# A minibinder against a MarR family regulator

The binder covers an arginine-rich surface of a DNA-binding MarR family transcriptional regulator from Stackebrandtia. This surface includes an exposed loop and the helices around it, with a few nonpolar side chains among the charges. Structures and changes in binding are all computed here, not measured.

Target sequence: MARNDVLLELEEELQILIRKSRVAARGLASEVHPRLDRTAYPMLALLTRHPAMRISDIATALLLDKSTVSRQIDAAARLGLVSRVPDPTDARARLIELDPDAAEVIRRQRAERRSRLRDALSDWDSEELEELVRLLRKLYDSGL

Starting binder, 77 residues: MSPLDSVLDALQDLAEENESGVELTSQFISLLRENGLEDYAKEFDSSVNSAFDETEDDYSEAAARVAKEFYDKYKGQ

The predicted pose of the binder on its target:
């Protein structure tokens, strides 16, 4: 198969993966809170792994500008899902802390996703899994 | 065409390009500020926050309604 034909197939497969990921993500944010903006879910998920973070660190981790992250935080705070707490190491700074009940919902969702992934890939050998991880990382590093 | 009219023309494209009201609001406010329209940016921001606080809408619903009202209020002025 010509290289350009393979590149076209790759582009198509990436779009399918993105579309499937979006479908799988439907309902996750609304399960946390019915008024939560779907695009704020990654911020909340990050906070389940890192109990308290500065807005600048959240923005860096999510590859978003600070104004977008600040707006996500403001909206989530209005819903009672996050709060701003003083940074004990710097009195001028604030850390963003996730509500414990919201964190539990997200942890349960992640555990369920891991279980589904484990089952769906149960027929894959370890070598295939390692190669897929290696190739995905190589793709990320290519600037796509 | 005024800077405000030009930015308002872009609002429909921003609504089509963004999946969420948070992204729509952030990008529109940024565009207003880039064009020297700070007072309008503050008004839009305040209006979205008020709509979100005063209704049972999710953020995207609140932002979409405010965007329509803002467009209708200022287009052609």
């Amino acid at each position: 198969m010509a290289r350009n034909d393979v590149l076209l197939e790759l582009e198509e497969e990436l779009q399918i993966l993105i579309r499937k990921s979006r479908v799988a993500a439907r309902g996750l944010a609304s399960e946390v809170h019915p008024r939560l903006d779907r695009t704020a879910y990654p911020m909340l998920a990050l906070l389940t792994r890192h109990p308290a973070m500065r807005i600048s660190d959240i923005a860096t981790a999510l590859l978003l500008d600070k104004s977008t992250v600040s707006r996500q935080i403001d909206a989530a705070a209005r819903l009672g899902l996050v709060s701003r707490v003083p940074d004990p190491t710097d009195a001028r700074a604030r850390l963003i802390e996730l509500d414990p009940d919201a964190a539990e919902v997200i942890r349960r969702q992640r555990a369920e996703r891991r279980s589904r992934l484990r089952d769906a890939l149960s027929d894959w050998d370890s070598e295939e899994l390692e190669e897929l991880v290696r190739l995905l990382r190589k793709l990320y590093d290519s600037g796509l | 065409m005024s800077p405000l009219d030009s930015v308002l023309d872009a609002l429909q494209d921003l609504a089509e390009e963004n999946e969420s009201g948070v992204e729509l609001t952030s990008q529109f406010i940024s565009l207003l500020r880039e064009n020297g329209l700070e007072d309008y940016a503050k008004e839009f921001d305040s209006s979205v926050n008020s709509a979100f606080d005063e209704t049972e809408d999710d953020y995207s619903e609140a932002a979409a309604r405010v965007a329509k009202e803002f467009y209708d209020k200022y287009k052609g002025q």

The target's loop presents Arg35 and Asp37, with Arg38 and Thr39 just beyond and Arg22 nearby. Another target helix carries Ser67, Thr68, Arg71, Gln72, Ala75, Arg78 and Leu79. The binder meets them with its second and third helices, the adjoining loops and the start of its fourth helix. Each mutant is made from the working design, the best so far, and compared with it. All substitutions are in the binder.

## The patch around Arg35 and its charged surroundings

For isoleucine 29 to glutamate, phenylalanine 52 to tryptophan and glutamate 56 to aspartate, the model expects binding to fall sharply. In the starting design, Phe52 rests against the target's Arg35, Ala75, Arg78 and Leu79, and its backbone hydrogen-bonds to Arg35. The other two residues only graze the target. The larger tryptophan ring may fit poorly, but the mutant has no reliable placement in which to check this.

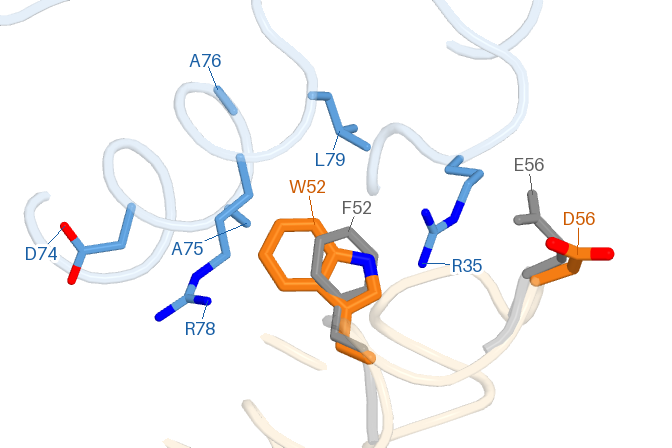
Phenylalanine 52 to tryptophan and glutamate 56 to aspartate, overlaid on the earlier pose near target Arg35, Ala75, Arg78 and Leu79, with old side chains gray, new ones orange and target residues blue. Here and below, any dashes link polar atoms that lie close in one sampled model; the text follows the consensus of the predictions, so the two can differ.

Glutamate 23 to aspartate with aspartate 45 to glutamate is likely, by prediction, to be very detrimental relative to the working design. Glu23 lies against the target's Thr39, and Asp45 forms a salt bridge with its Arg71. Both substitutions keep the charge, yet the complex becomes uncertain, which suggests that side-chain length matters at one or both sites.

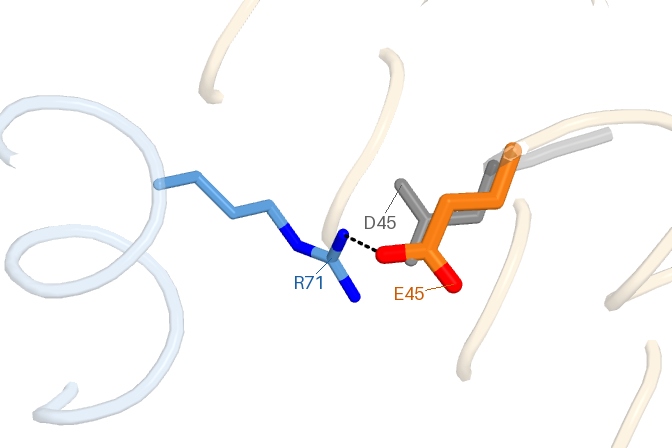
Aspartate 45 to glutamate, beside target Arg71.

With glutamate 19 to methionine, phenylalanine 52 to histidine and glutamate 56 to alanine, the predicted strength of binding shrinks greatly. Methionine cannot make Glu19's salt bridges to the target's Arg22 and Arg38, and histidine brings a smaller, more polar ring to the patch at Ala75 and Leu79. Either could explain why the model cannot settle on a pose.

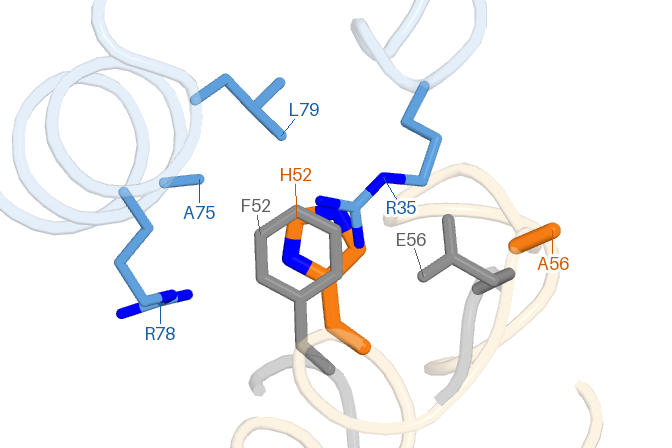
Phenylalanine 52 to histidine and glutamate 56 to alanine, near target Arg35, Ala75, Arg78 and Leu79.

For glutamate 23 to alanine with phenylalanine 52 to leucine, modelled binding probably deteriorates, though less severely. Alanine has little reach toward the target's Thr39, and leucine stays nonpolar but lacks a flat ring to lay against arginines. The pose is again doubtful, and the starting design remains the working design.

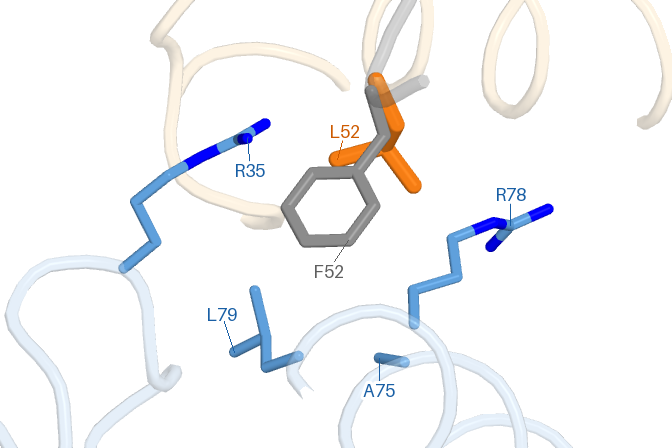
Phenylalanine 52 to leucine, among target Arg35, Ala75, Arg78 and Leu79.

## The surface from Asp37 to Arg71

For valine 22 to alanine with serine 26 to alanine, the model expects binding to rise greatly. Val22 sat against the target's Asp37 and Arg71, with a backbone hydrogen bond to Asp37, whereas Ala22 only brushes Thr68, Arg71 and Gln72. Ser26 touched the target's Thr68 and hydrogen-bonded to Arg71, while Ala26 meets Ser67.

Elsewhere, the binder's Ser60 gains a backbone hydrogen bond to Asp37, and its Asp58 comes against that same residue despite their like charges. Ser20 loses its hydrogen bonds to the target's Asp37 and Thr39, and Asp53 no longer packs against Arg78. These contacts do not readily explain the gain, though alanine favors helices and may let this one settle differently. Both substitutions carry forward.

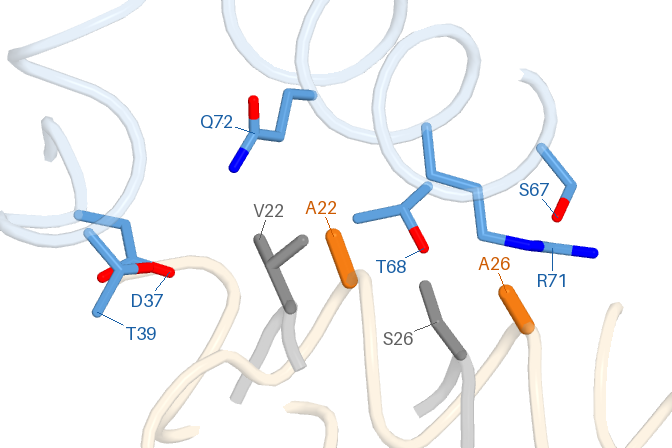
Valine 22 to alanine and serine 26 to alanine, near target Asp37, Ser67, Thr68, Arg71 and Gln72.

Isoleucine 29 to alanine, aspartate 45 to glutamate and aspartate 58 to serine are together predicted to be strongly detrimental. Position 29 still skims the target's Arg71, and Glu45 keeps the salt bridge to it while adding packing. Ser58 replaces the charge repulsion at the target's Asp37 with a hydrogen bond, but gives up packing against Arg35 and Asp37. The binder's Arg33 also ends up near the like-charged Arg71. Those costs may outweigh the gains, a reminder that a new hydrogen bond need not mean a better interface.

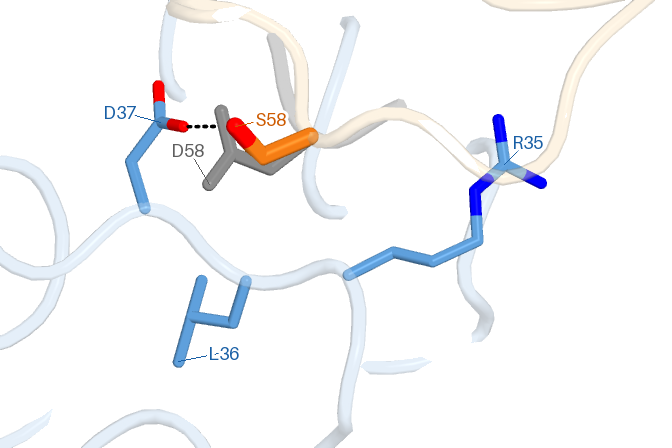
Aspartate 58 to serine, beside target Arg35, Leu36 and Asp37.

With alanine 22 to tyrosine, threonine 55 to serine and aspartate 58 to arginine, the predicted strength of binding grows. Tyr22 spreads across the target's Asp37, Ala40, Arg71 and Gln72, covering far more than alanine did. Arg58 lies along the target's Arg35, Leu36 and Asp37 and hydrogen-bonds to the backbone of Pro34, putting a positive charge where two acids had been close together. Ser55 keeps threonine's backbone hydrogen bond to Arg35.

The binder's Glu19 also regains its salt bridge to Arg22, and Asp53 its packing against Arg78. Broader coverage and better-matched charge plausibly both help, although their shares cannot be separated. All three substitutions join the working design.

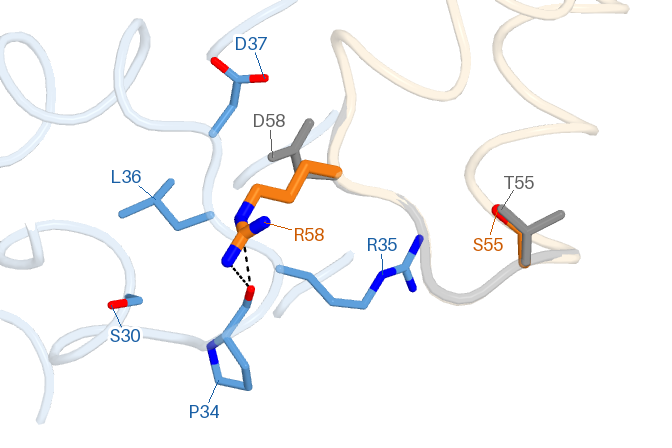
Aspartate 58 to arginine and threonine 55 to serine, along target Pro34, Arg35, Leu36 and Asp37.

For glutamate 17 to isoleucine, threonine 25 to valine and alanine 26 to serine, computed binding probably deteriorates badly, and no dependable pose emerges. Glu17 has no lasting target contact. Thr25 leans on the target's Arg71, and valine keeps its shape but removes its hydroxyl. Restoring Ser26 beside the target's Ser67 undoes part of an earlier gain, which fits a preference for alanine without proving one.

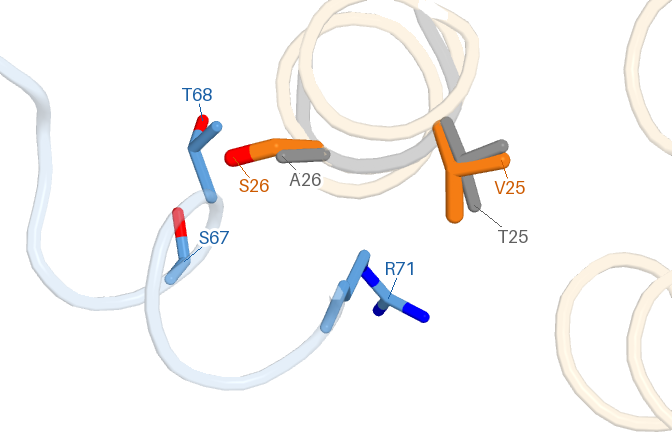
Alanine 26 to serine and threonine 25 to valine, overlaid on the earlier pose by target Ser67, Thr68 and Arg71.

For serine 20 to leucine, aspartate 57 to tryptophan and serine 60 to isoleucine, the model expects binding to fall steeply. Ser20 touches the target's Thr39, Asp57 makes a backbone hydrogen bond to Arg35, and Ser60 bonds to Asp37 through both backbone and side chain. Bulky nonpolar groups may crowd these close polar contacts, and isoleucine has no hydroxyl to offer Asp37. The mutant's placement is uncertain.

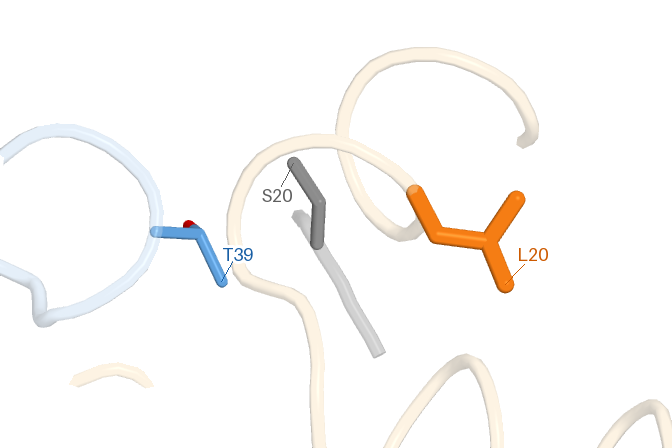
Serine 20 to leucine, overlaid on the earlier pose next to target Thr39.

Tyrosine 22 to methionine with aspartate 53 to serine is likely, in the model, to be highly detrimental. Met22 still reaches the target's Arg71 and Gln72 but leaves Asp37 and Ala40. Ser53 offers the target's Arg78 only a hydrogen bond, where aspartate supplied packing and a salt bridge. The binder's Arg58 also slips off Leu36. Reduced coverage and a lost charge pair are both reasonable explanations.

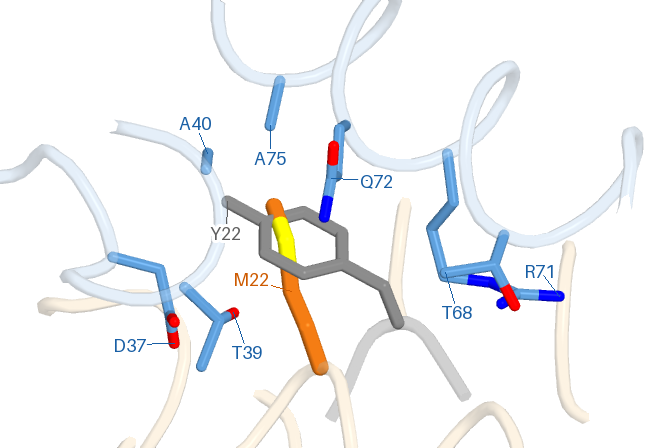
Tyrosine 22 to methionine, near target Asp37, Ala40, Arg71 and Gln72.

## The target loop and the helix beside Ala75

With phenylalanine 52 to serine and serine 60 to tyrosine, the predicted strength of binding shrinks drastically, and the model loses confidence in the complex. Serine is too small to cover the target's Ala75 and Leu79 as the ring did. Tyrosine retains a hydroxyl at position 60, but probably holds it too far out to reproduce serine's bond to Asp37.

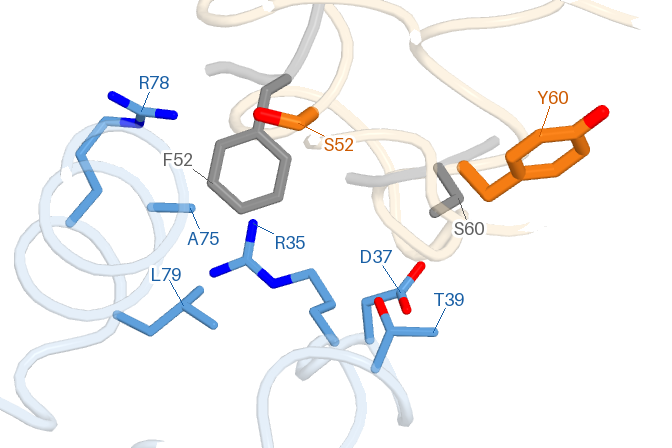
Phenylalanine 52 to serine and serine 60 to tyrosine, near target Arg35, Asp37, Ala75, Arg78 and Leu79.

For aspartate 45 to tryptophan, glutamate 56 to tyrosine and tyrosine 59 to alanine, modelled binding probably deteriorates greatly. The substitutions remove the acid paired with the target's Arg71 and the ring resting on its Ala75, and put a new ring where Glu56 only skirted Arg35. No convincing pose results, so the added aromatic bulk seems not to compensate.

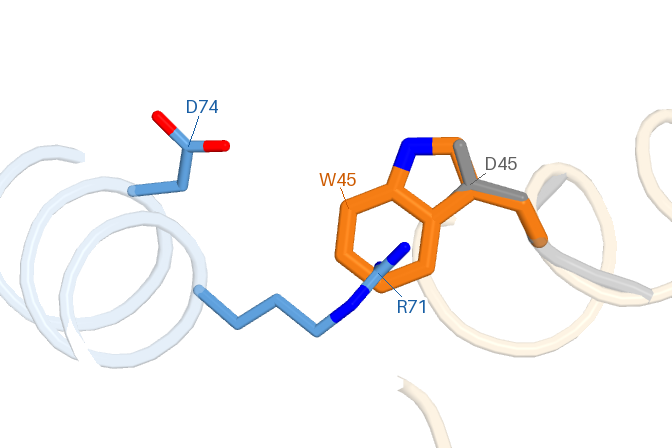
Aspartate 45 to tryptophan, overlaid on the earlier pose near target Arg71 and Asp74.

## The arginines across the site

For glutamate 19 to lysine, isoleucine 29 to tyrosine and phenylalanine 52 to glutamine, the model expects a large fall in binding. Lysine puts a positive charge where glutamate paired with the target's Arg22 and Arg38. Glutamine makes the Phe52 site polar, and tyrosine adds bulk at the fringe near the target's Arg71. With the pose unresolved, the damage cannot be assigned to any one of them.

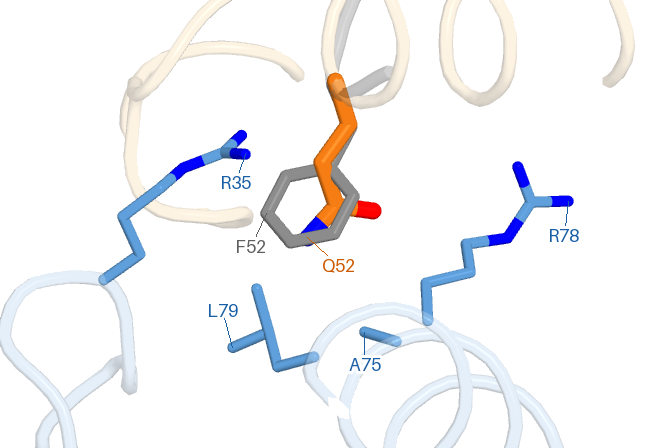
Phenylalanine 52 to glutamine, overlaid on the earlier pose among target Arg35, Ala75, Arg78 and Leu79.

Glutamate 19 to histidine, serine 55 to arginine and glutamate 56 to arginine are predicted to be very detrimental as a set, leaving no trustworthy complex. Histidine cannot replace the negative charge facing the target's Arg22 and Arg38. Ser55 and Glu56 both sit by the target's Arg35, so arginines there may be repelled. Arg58, by contrast, has the acidic Asp37 beside it.

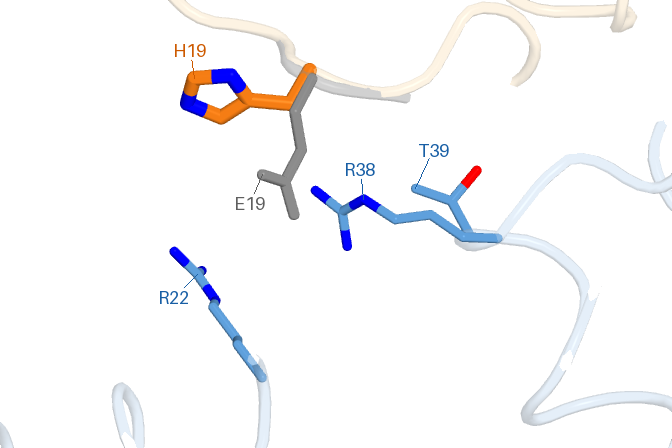
Glutamate 19 to histidine, overlaid on the earlier pose by target Arg22, Arg38 and Thr39.

With tyrosine 22 to glutamine and aspartate 45 to asparagine, the computed strength of binding shrinks markedly. Both original residues contact the target's Arg71, one with a ring and the other with a charge. The amides can still hydrogen-bond but supply neither feature, which may be why the binder finds no clear seat.

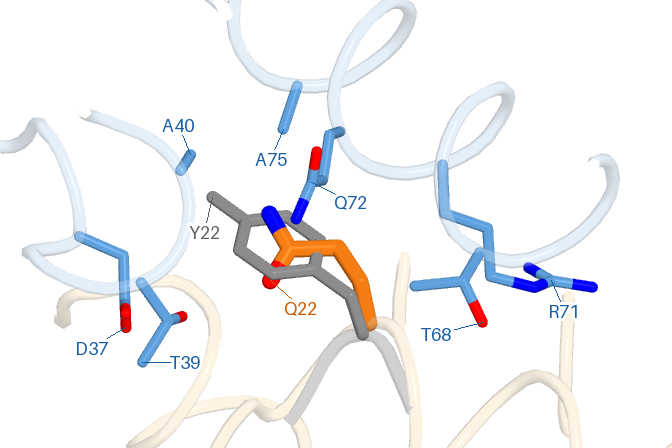
Tyrosine 22 to glutamine, overlaid on the earlier pose near target Asp37, Ala40, Arg71 and Gln72.

For glutamate 19 to lysine, isoleucine 29 to alanine and glutamate 56 to leucine, predicted binding probably deteriorates severely, and the pose is unreliable. Ile29 and Glu56 make only glancing contact with the target, so reversing the charge opposite its Arg22 and Arg38 is the likeliest cause, although the other two may help shape the binder itself.

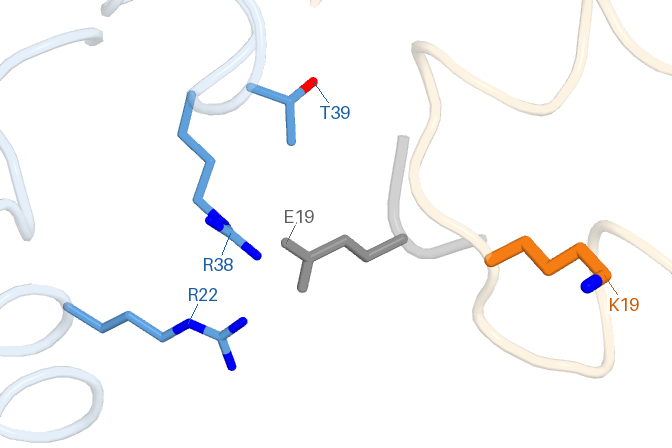
Glutamate 19 to lysine, overlaid on the earlier pose by target Arg22, Arg38 and Thr39.

For glutamate 23 to aspartate, aspartate 45 to threonine and aspartate 57 to leucine, the model expects binding to fall heavily and cannot place the binder with confidence. Glu23 now rests against the target's Thr68, which aspartate may be too short to reach. Threonine cannot form the salt bridge to Arg71. Leucine could keep the backbone bond to Arg35, but removes a negative charge near it.

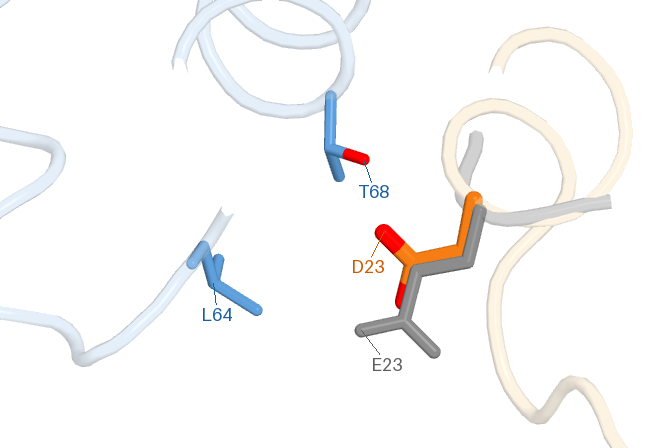
Glutamate 23 to aspartate, overlaid on the earlier pose near target Leu64 and Thr68.

## What the target wants from a binder

The best design carries valine 22 to tyrosine, serine 26 to alanine, threonine 55 to serine and aspartate 58 to arginine. It is predicted to bind far better than the start, with a confidently modelled interface.

Its sequence: MSPLDSVLDALQDLAEENESGYELTAQFISLLRENGLEDYAKEFDSSVNSAFDESEDRYSEAAARVAKEFYDKYKGQ

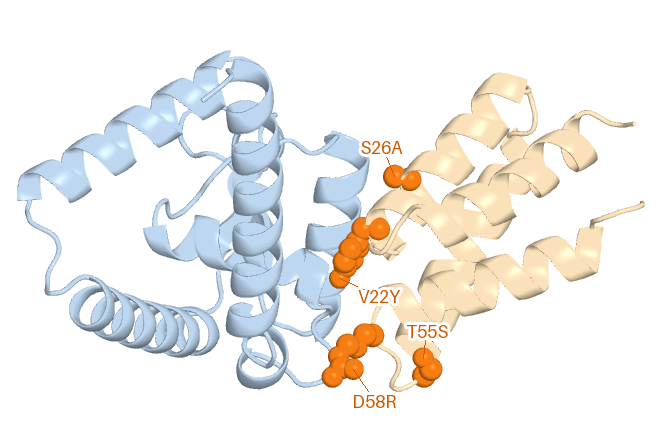
The whole final complex, with the target pale blue, the binder pale orange and side chains that differ from the start as orange spheres.

Every mutant combines substitutions, so preferences at single positions are inferences. The predictions favor aromatic rings at the broad contacts: Phe52 against the target's Arg35, Ala75, Arg78 and Leu79, Tyr22 across its Asp37, Ala40, Arg71 and Gln72, and Tyr59 over its Ala75. They favor acids facing the target's arginines, with Glu19 at Arg22 and Arg38, Asp45 at Arg71, and Asp53 at Arg78.

Along the target's loop, they favor Arg58 beside Asp37, a small Ser60 bonding to that acid, and backbone hydrogen bonds to Arg35 from Ser55 and Asp57. The binder's second helix does best with a compact Ala26 against Ser67, with Glu23 and Thr25 retained.

The predictions argue against replacing Phe52, removing or reversing the paired acids, putting arginines at binder positions 55 and 56, and crowding positions 20, 57 and 60 with bulky side chains.